The surface this binder covers is a largely greasy patch built from several helices of a bacterial RNA polymerase sigma-70 subunit from Planctomycetota, with arginines and lysines scattered around it. Sigma factors guide RNA polymerase to promoters, and the sequence here may be just one domain of one.

Target sequence: MALERSLADALMARAAGGERDAFAQLAELAGPVLYRFCLAHLPPHMRGEAEDARQECLLRAWRRRKSFRKGGAAMTWLLGIAMNVVRERRRRRPMVSLEAADPPQAQAAGGDDRLELLAAAIEKLPPRQREAVTCRFLRGMSIAETAAVMGCAEGTVKAAVFKAIASLGRMMRHRP

The binder is a 64-residue minibinder made of short helices.

Starting binder sequence: MTFEELLELFRKSRSGEMDDSEFLDIFFEELDKVPEDDDEMVDKYEELFAEILKALGFETIFRP

Predicted structure:
């Protein structure tokens, strides 16, 4: 994983200089990570869009390659583009967000309903809070990486995370 | 309770001595007592939340 980040940085620097084969290698290296990132940030009913979101991210990365600064973190830069792609796709489907009602609680035979409720609660968070929790906890990104990917200050990420955890606790408790 | 006491309950949850759902309820109850401007304690609770999610099986692909 650390070697993959170093290789990604070098390949992206070469791609920024116009080397198409370096970008092709970067796309192959980063592709699975970009796919999983898009999958994590898309709502369940849009998971089928993850591959198209990944492709769009790579197309944007090539078009914007000159904005990548030498010595920068290529994966963080790519994930920032992916975040914008996901945000745009979510805006295109607002009817699902507006009509989202809690599905009937499937309380089948004593499964761990707290974990399922937590996952569902994350989806109901305001966008900044959902993004911050998903980056920080489901993708294991640092505060600094999360801030860069979200396009906001580190303090904004910290506040969003704290508010999100408090909201998750309230959502979990209203179930008797 | 103190944060150290909460960590001990987390360890019991991990060893099976305490139910995971029961621990999670306690965690959120104690979090509600933390002032938003207590940066040190806020950081501690967020770090513990990360460990709780990891222990509950939320996968990550960027953790070393």
């Amino acid at each position: 994983m650390a070697l993959e980040r170093s290789l990604a940085d070098a390949l992206m620097a070469r791609a920024a200089g116009g080397e198409r084969d370096a970008f092709a290698q970067l796309a192959e290296l980063a592709g699975p990570v970009l796919y999983r990132f898009c999958l994590a940030h898309l709502p369940p009913h849009m998971r089928g869009e993850a591959e198209d979101a990944r492709q769009e991210c790579l197309l944007r990365a090539w078009r914007r390659r000159k904005s990548f600064r030498k010595g920068g973190a290529a994966m963080t830069w790519l994930l920032g583009i992916a975040m914008n792609v996901v945000r745009e796709r979510r805006r295109r489907r607002p009817m699902v967000s507006l009509e989202a009602a809690d599905p009937p609680q499937a309380q089948a035979a004593g499964g761990d309903d707290r974990l399922e409720l937590l996952a569902a609660a994350i989806e109901k968070l305001p966008p900044r809070q959902r993004e911050a929790v998903t980056c920080r906890f489901l993708r294991g990104m640092s505060i600094a990486e999360t801030a860069a990917v979200m396009g906001c200050a580190e303090g904004t990420v910290k506040a969003a995370v704290f508010k999100a955890i408090a909201s998750l606790g309230r959502m979990m408790r209203h179930r008797p | 309770m103190t944060f150290e006491e909460l960590l001990e309950l987390f360890r019991k949850s991990r060893s099976g001595e305490m139910d995971d759902s029961e621990f999670l309820d306690i965690f959120f109850e104690e979090l509600d007592k933390v002032p938003e401007d207590d940066d040190e304690m806020v950081d501690k609770y967020e770090e513990l939340f990360a460990e709780i999610l990891k222990a509950l099986g939320f996968e990550t692909i960027f953790r070393p």

Every structure and every binding outcome described here was computed, not measured, so whether any of these designs really binds is unknown.

In the starting model, helix 2 of the binder laid F28 and L31 along target residues I165, L168 and G169, while D25 and D32 formed salt bridges with the target's R114 and R173. Helix 3 brought V42 to the target's F162, F49 to F137 and I165, and A50 and L53 to F137, with D43 paired to K158. Helix 4 set F58 against L115, L118 and L138, and F62 near R139. Substitutions were then tried on the best design so far, and kept only when the prediction improved.

The first variant carried E29L and V42L. On helix 2, E29 made only slight contact with the target's R173; on helix 3, V42 sat against F162. This variant of the binder was predicted to lose affinity, by a plain margin, and the starting design stayed in place. The model gave no reliable placement for either leucine, so contacts can't explain the drop. One possible factor is that E29L removed a negative charge near an arginine.

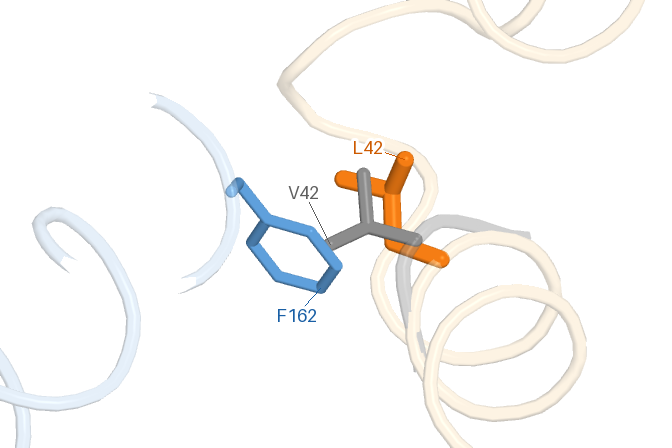
Close-up of V42L beside target residue F162, with the old side chain in gray, the new one in orange and the target in blue. Here and below, any dashes link polar atoms that lie close in one sampled model; a bond that most other predictions lack is treated as absent in the text.

Next came F28E and L31E, both on helix 2. F28 lay against the target's L168 and G169, and L31 against I165. The paired substitutions sharply reduced predicted affinity for the target, and neither was kept. The new side chains had no dependable position in the model. The likely reason is simple: two charged groups replaced two greasy ones facing a greasy surface.

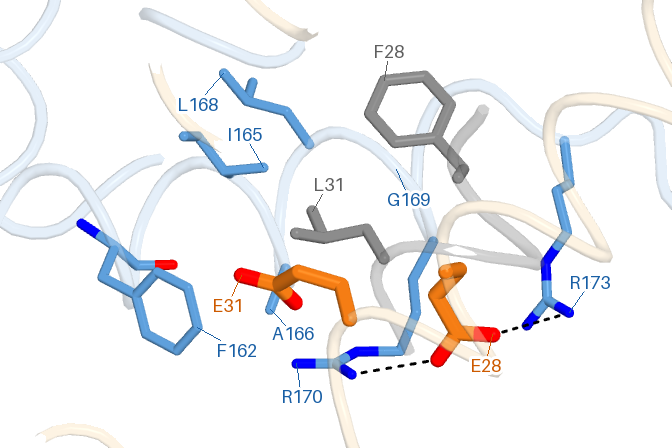
Close-up of F28E and L31E, with target residues F162, I165, A166, L168, G169, R170 and R173.

The next variant joined S21A on helix 2 to E46D on helix 3. S21 touched the target's R114, and E46 touched V161. Together, S21A and E46D strengthened predicted binding to the target, a plain improvement, and this variant became the best design so far. A21 held no lasting contact, and D46 only grazed F137, V161, F162 and I165. Elsewhere, the binder's V34 now rested on F162. These contacts don't clearly explain the gain, nor do they show which substitution mattered.

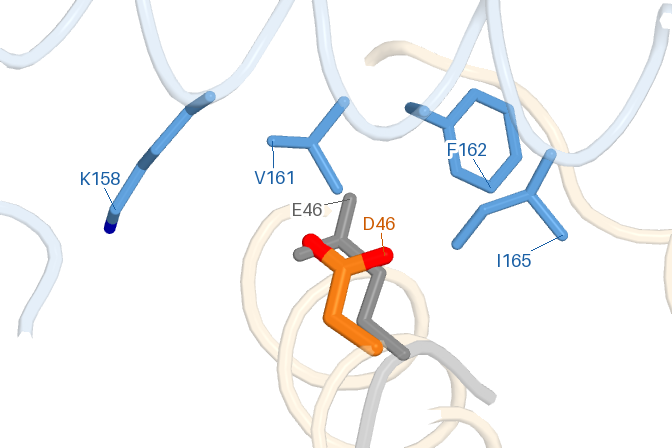
Close-up of E46D, with target residues K158, V161, F162 and I165.

F27E and F49Y were tried on that new background. F27, on helix 2, leaned on the target's I165; F49, on helix 3, covered F137, I165 and L168. The effect on modelled target engagement was a large reduction relative to the best design so far, which was left unchanged. Neither new residue could be placed with confidence. A charge at 27 and an added hydroxyl at 49 both bring polarity to a greasy region, which may be the problem, though the pair can't be separated.

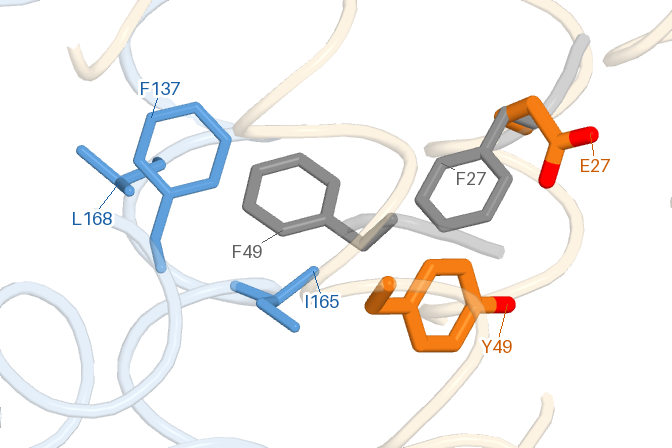
Close-up of F49Y and F27E, with target residues F137, I165 and L168.

At the far end of the binder, the next variant combined F62W on helix 4 with R63W in the loop after it. F62 sat against the target's A40 and L138, while R63 brushed R36. The verdict from the predictions was an equivalent binder, so the best design so far was not replaced. W62 kept A40 and L138 and added R139; W63 made only glancing contact with M1 and R139. One large aromatic ring seems able to stand in for another at position 62.

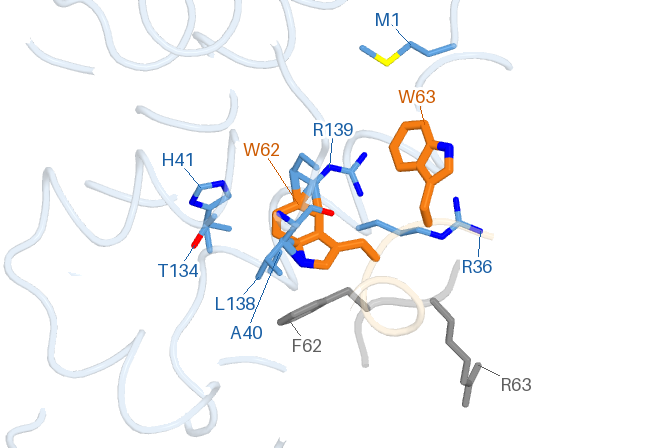
Close-up of F62W and R63W, with target residues M1, R36, A40, H41, T134, L138 and R139.

A50I and G57T came next. A50, on helix 3, met the target's F137, and G57, in the loop before helix 4, lightly touched L115. Should the binder carry both, its affinity would be expected to fall, and by a long way; the best design so far stood. The model offered no trustworthy position for I50 or T57. Both substitutions add bulk, which may not fit in these places.

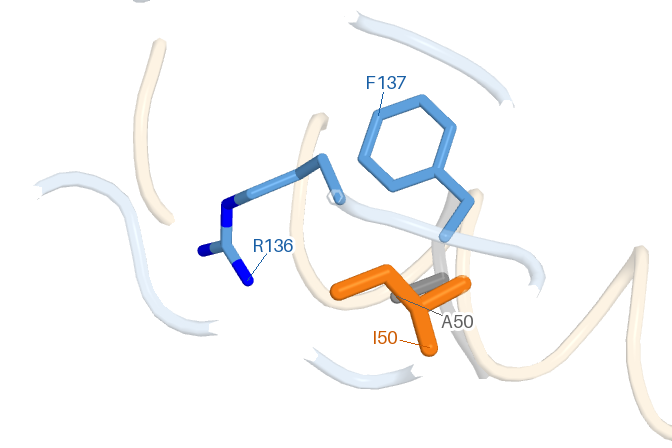
Close-up of A50I, with target residues R136 and F137.

Position 50 was varied again in A50V, this time with F62L. The old residues were A50 against the target's F137 and F62 against A40 and L138. This variant was predicted to lose a great deal of affinity, and was set aside. V50 still reached F137, but L62 kept only L138, and the whole binder shifted. The shift brought a D46 salt bridge with R136 and placed L56 on L115, while F58 left L115. Those gains evidently didn't compensate. Leucine's smaller, non-aromatic side chain may cover less at position 62, though A50V could equally be to blame.

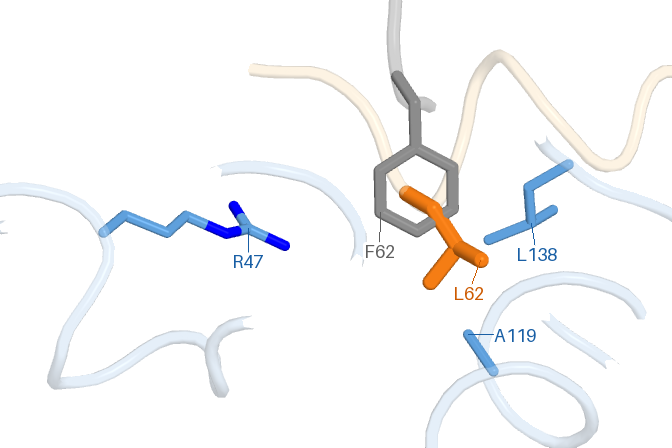
Close-up of F62L, with the old binder laid onto the new pose and target residues R47, A119 and L138.

The following variant paired V42I on helix 3 with P64E at the tail. V42 pressed on the target's F162, and P64 on R36. The two substitutions reduced predicted affinity for the target by a plain amount, so neither was carried forward. I42 still met F162, which makes that half hard to fault from contacts alone. E64 dropped R36 and only skimmed Y35 and L39, so the lost proline contact is one possible cause.

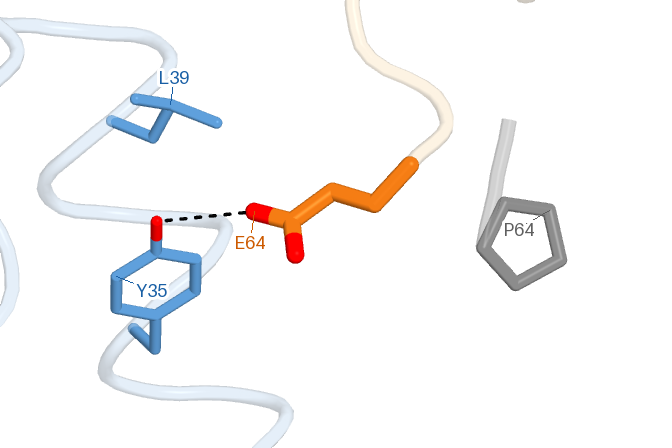
Close-up of P64E, with the old binder laid onto the new pose and target residues Y35 and L39.

L31F and F62Y were tested together next. L31, on helix 2, touched the target's F162, I165 and A166; F62, on helix 4, touched A40 and L138. The pair strengthened predicted binding by a large margin, and both were carried forward into a new best design so far. Each new residue met the same target residues as the one it replaced. D46 gained contact with F137, while V34 let go of F162. A phenylalanine ring is larger than a leucine side chain and may cover that greasy spot more fully, but nothing here divides the credit between the two.

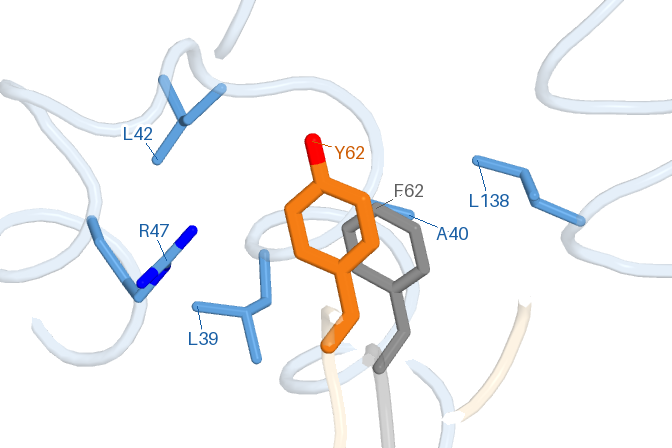
Close-up of F62Y, with target residues L39, A40, L42, R47 and L138.

E29R and F49I followed. E29 sat loosely by the target's R173, and F49 spanned F137, I165 and L168. Modelled target engagement was greatly reduced relative to the best design so far, which remained as it was. R29 found no stable partner, and I49 held on to F137 alone. Isoleucine is smaller than phenylalanine and probably couldn't span the same three residues.

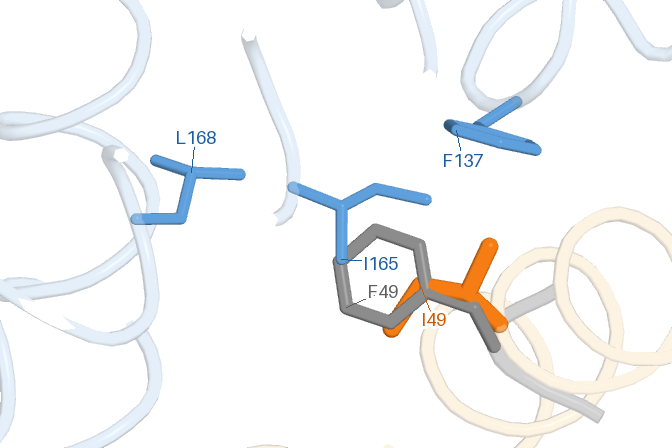
Close-up of F49I, with target residues F137, I165 and L168.

Another variant carried F31M and D39Q. F31 covered the target's F162, I165 and A166, and D39, at the start of helix 3, made slight contact with K158. The predicted verdict was a badly impaired binder, and the phenylalanine and aspartate stayed. M31 kept only I165, Q39 had no steady contact, and D46 came away from F137. Methionine lacks the aromatic ring, which may be why it covered less, though D39Q also removed a negative charge near a lysine.

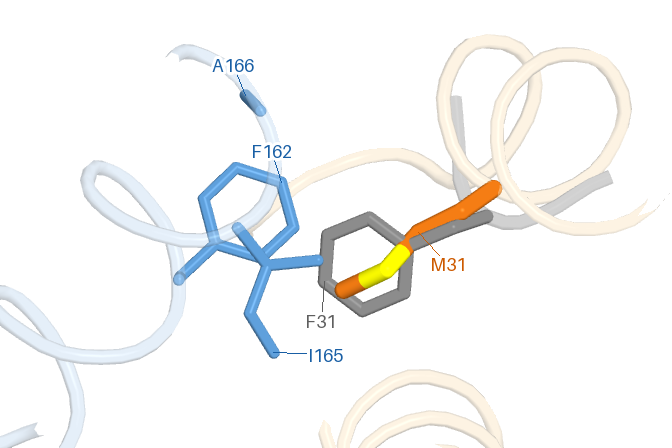
Close-up of F31M, with target residues F162, I165 and A166.

Next, A50G on helix 3 was combined with F58L on helix 4. A50 rested on the target's F137, while F58 reached L115, L118, A119, I122 and L138. Should the binder carry both, its affinity would be expected to rise, by a plain margin, and this became the best design so far. Contacts actually thinned: G50 only grazed F137, and L58 kept L115, A119 and L138. Counting contacts therefore doesn't explain the result. Both new residues are smaller, so relief of crowding is a possible reason.

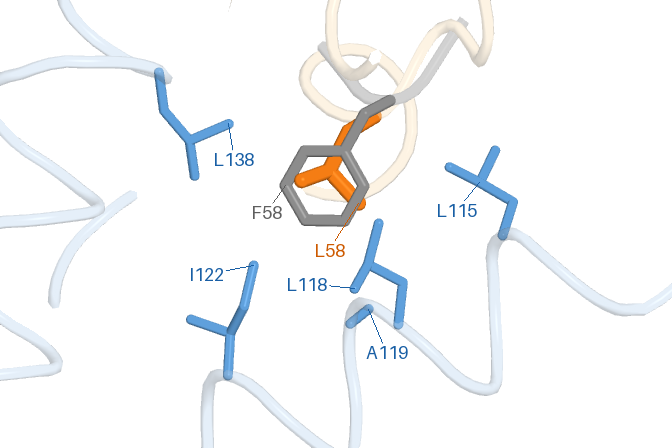
Close-up of F58L, with target residues L115, L118, A119, I122 and L138.

Position 31 came up again in F31I, alongside R63V. F31 still covered the target's F162, I165 and A166, and R63 lightly touched L39. This variant was predicted to lose affinity heavily, and it was not adopted. I31 kept F162 and I165 but lost A166. V63 moved onto R36, V34 returned to F162, and the side chain of Y62 formed hydrogen bonds with E123 and the backbone of A119. In exchange, Y62 left A40, and the hydrogen bond from I61's backbone to R47 disappeared. Isoleucine's smaller, non-aromatic side chain is a likely contributor.

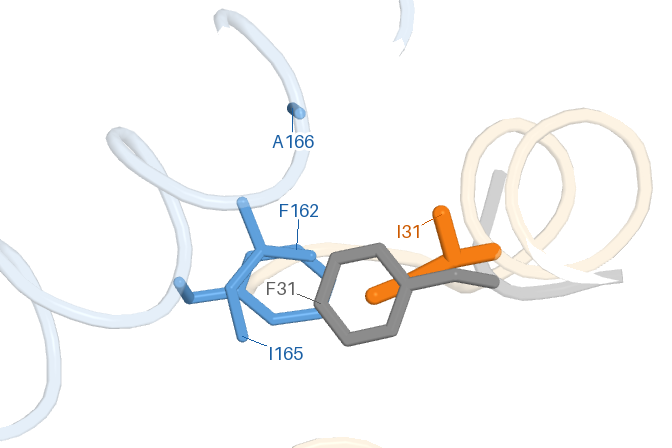
Close-up of F31I, with target residues F162, I165 and A166.

E59P and I61R both fell on helix 4. E59 scarcely met the target's L138; I61 lay over L115, E116 and A119, and its backbone hydrogen-bonded to R47. The substitutions were neutral with respect to predicted affinity, and the best design so far was kept. P59 settled on L138. R61 stayed on L115 and formed a salt bridge with E116, but lost A119 and the link to R47. The new charge pairing may have offset those losses.

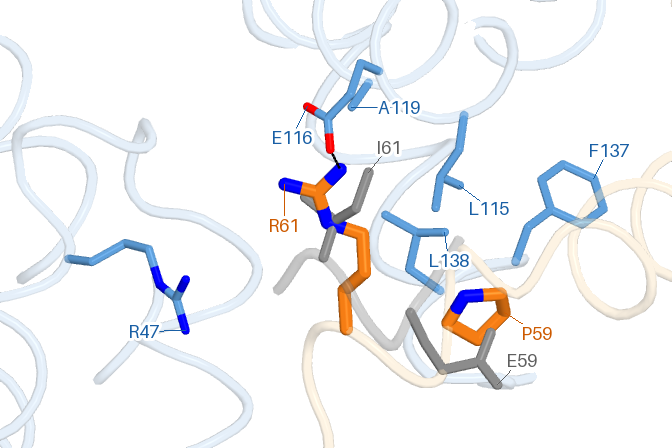
Close-up of I61R and E59P, with target residues R47, L115, E116, A119, F137 and L138.

F31V and F49N changed two phenylalanines at once. F31 lay on the target's F162, I165 and A166, and F49 on F137, I165 and L168. The pair weakened predicted binding drastically, and neither was kept. No reliable position emerged for V31 or N49. A small side chain at 31 and a polar one at 49 are both poor replacements for a greasy ring, which probably accounts for the fall.

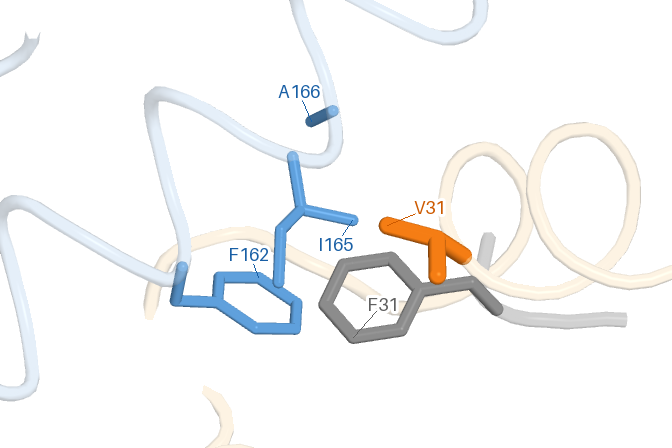
Close-up of F31V, with target residues F162, I165 and A166.

I61R then appeared with a different partner, R63S. I61 held the target's L115, E116 and A119, plus the backbone hydrogen bond to R47, while R63 grazed L39. Modelled target engagement was comparable to that of the best design so far, which was not replaced. R61 again rested on L115 and paired with E116, and S63 merely skimmed L39 and R139. The same exchange of greasy contact for charge pairing may explain the balance.

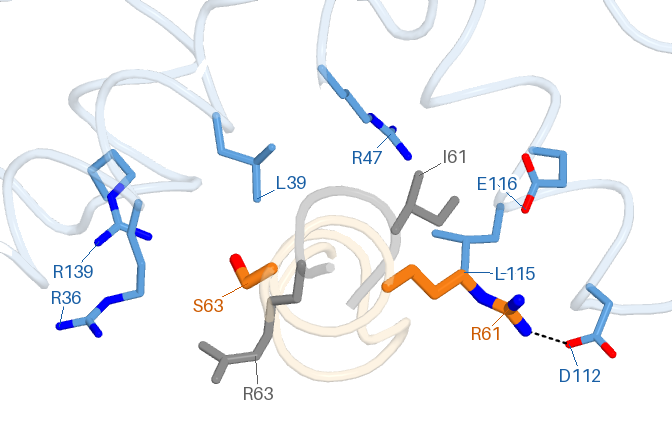
Close-up of I61R and R63S, with target residues R36, L39, R47, D112, L115, E116 and R139.

The overall best was therefore the variant that added A50G and F58L, on top of S21A, E46D, L31F and F62Y. It was predicted to bind far better than the starting design, through an interface modelled with confidence.

Final binder sequence: MTFEELLELFRKSRSGEMDDAEFLDIFFEEFDKVPEDDDEMVDKYDELFGEILKALGLETIYRP

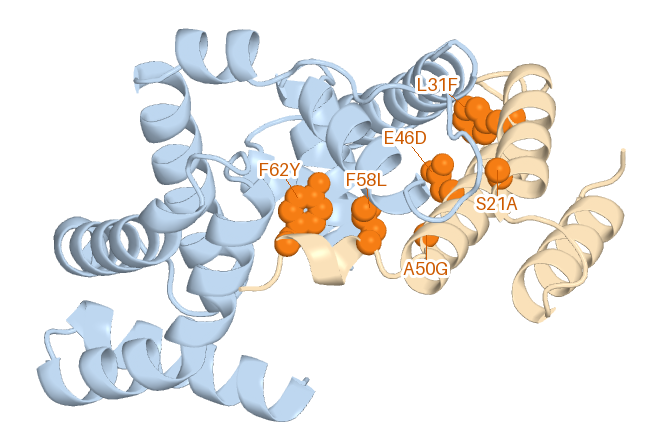
The whole final complex, with the target in pale blue, the binder in pale orange, and the side chains that differ from the start shown as orange spheres.

What the predictions favor for this target is a greasy core with acids at its edge. Binder positions 28, 31 and 49 carry much of that core, over target residues F137, F162, I165 and L168. Phenylalanine is the favored choice at 31: leucine gave way to it, and methionine, isoleucine, valine and glutamate all fared far worse, though always alongside another substitution. Phenylalanine also looks best at 49, where tyrosine, isoleucine and asparagine came with large losses, again in pairs. Glutamate at 27 or 28 is best avoided.

Position 42 seems to suit valine, against F162. Position 50 appears to want something very small: glycine was part of an improvement, while valine and isoleucine were part of large losses. Leucine serves well at 58, and an aromatic residue at 62, where tyrosine was kept, tryptophan was tolerated and leucine came with a large loss. Position 61 is more forgiving, since arginine was neutral with two different partners.

Around the rim, D32 and D43 pair with the target's R173 and K158. They were never varied, but their charges suit those partners. Keeping E29 also looks prudent, since both replacements there came with losses, though neither was tested alone.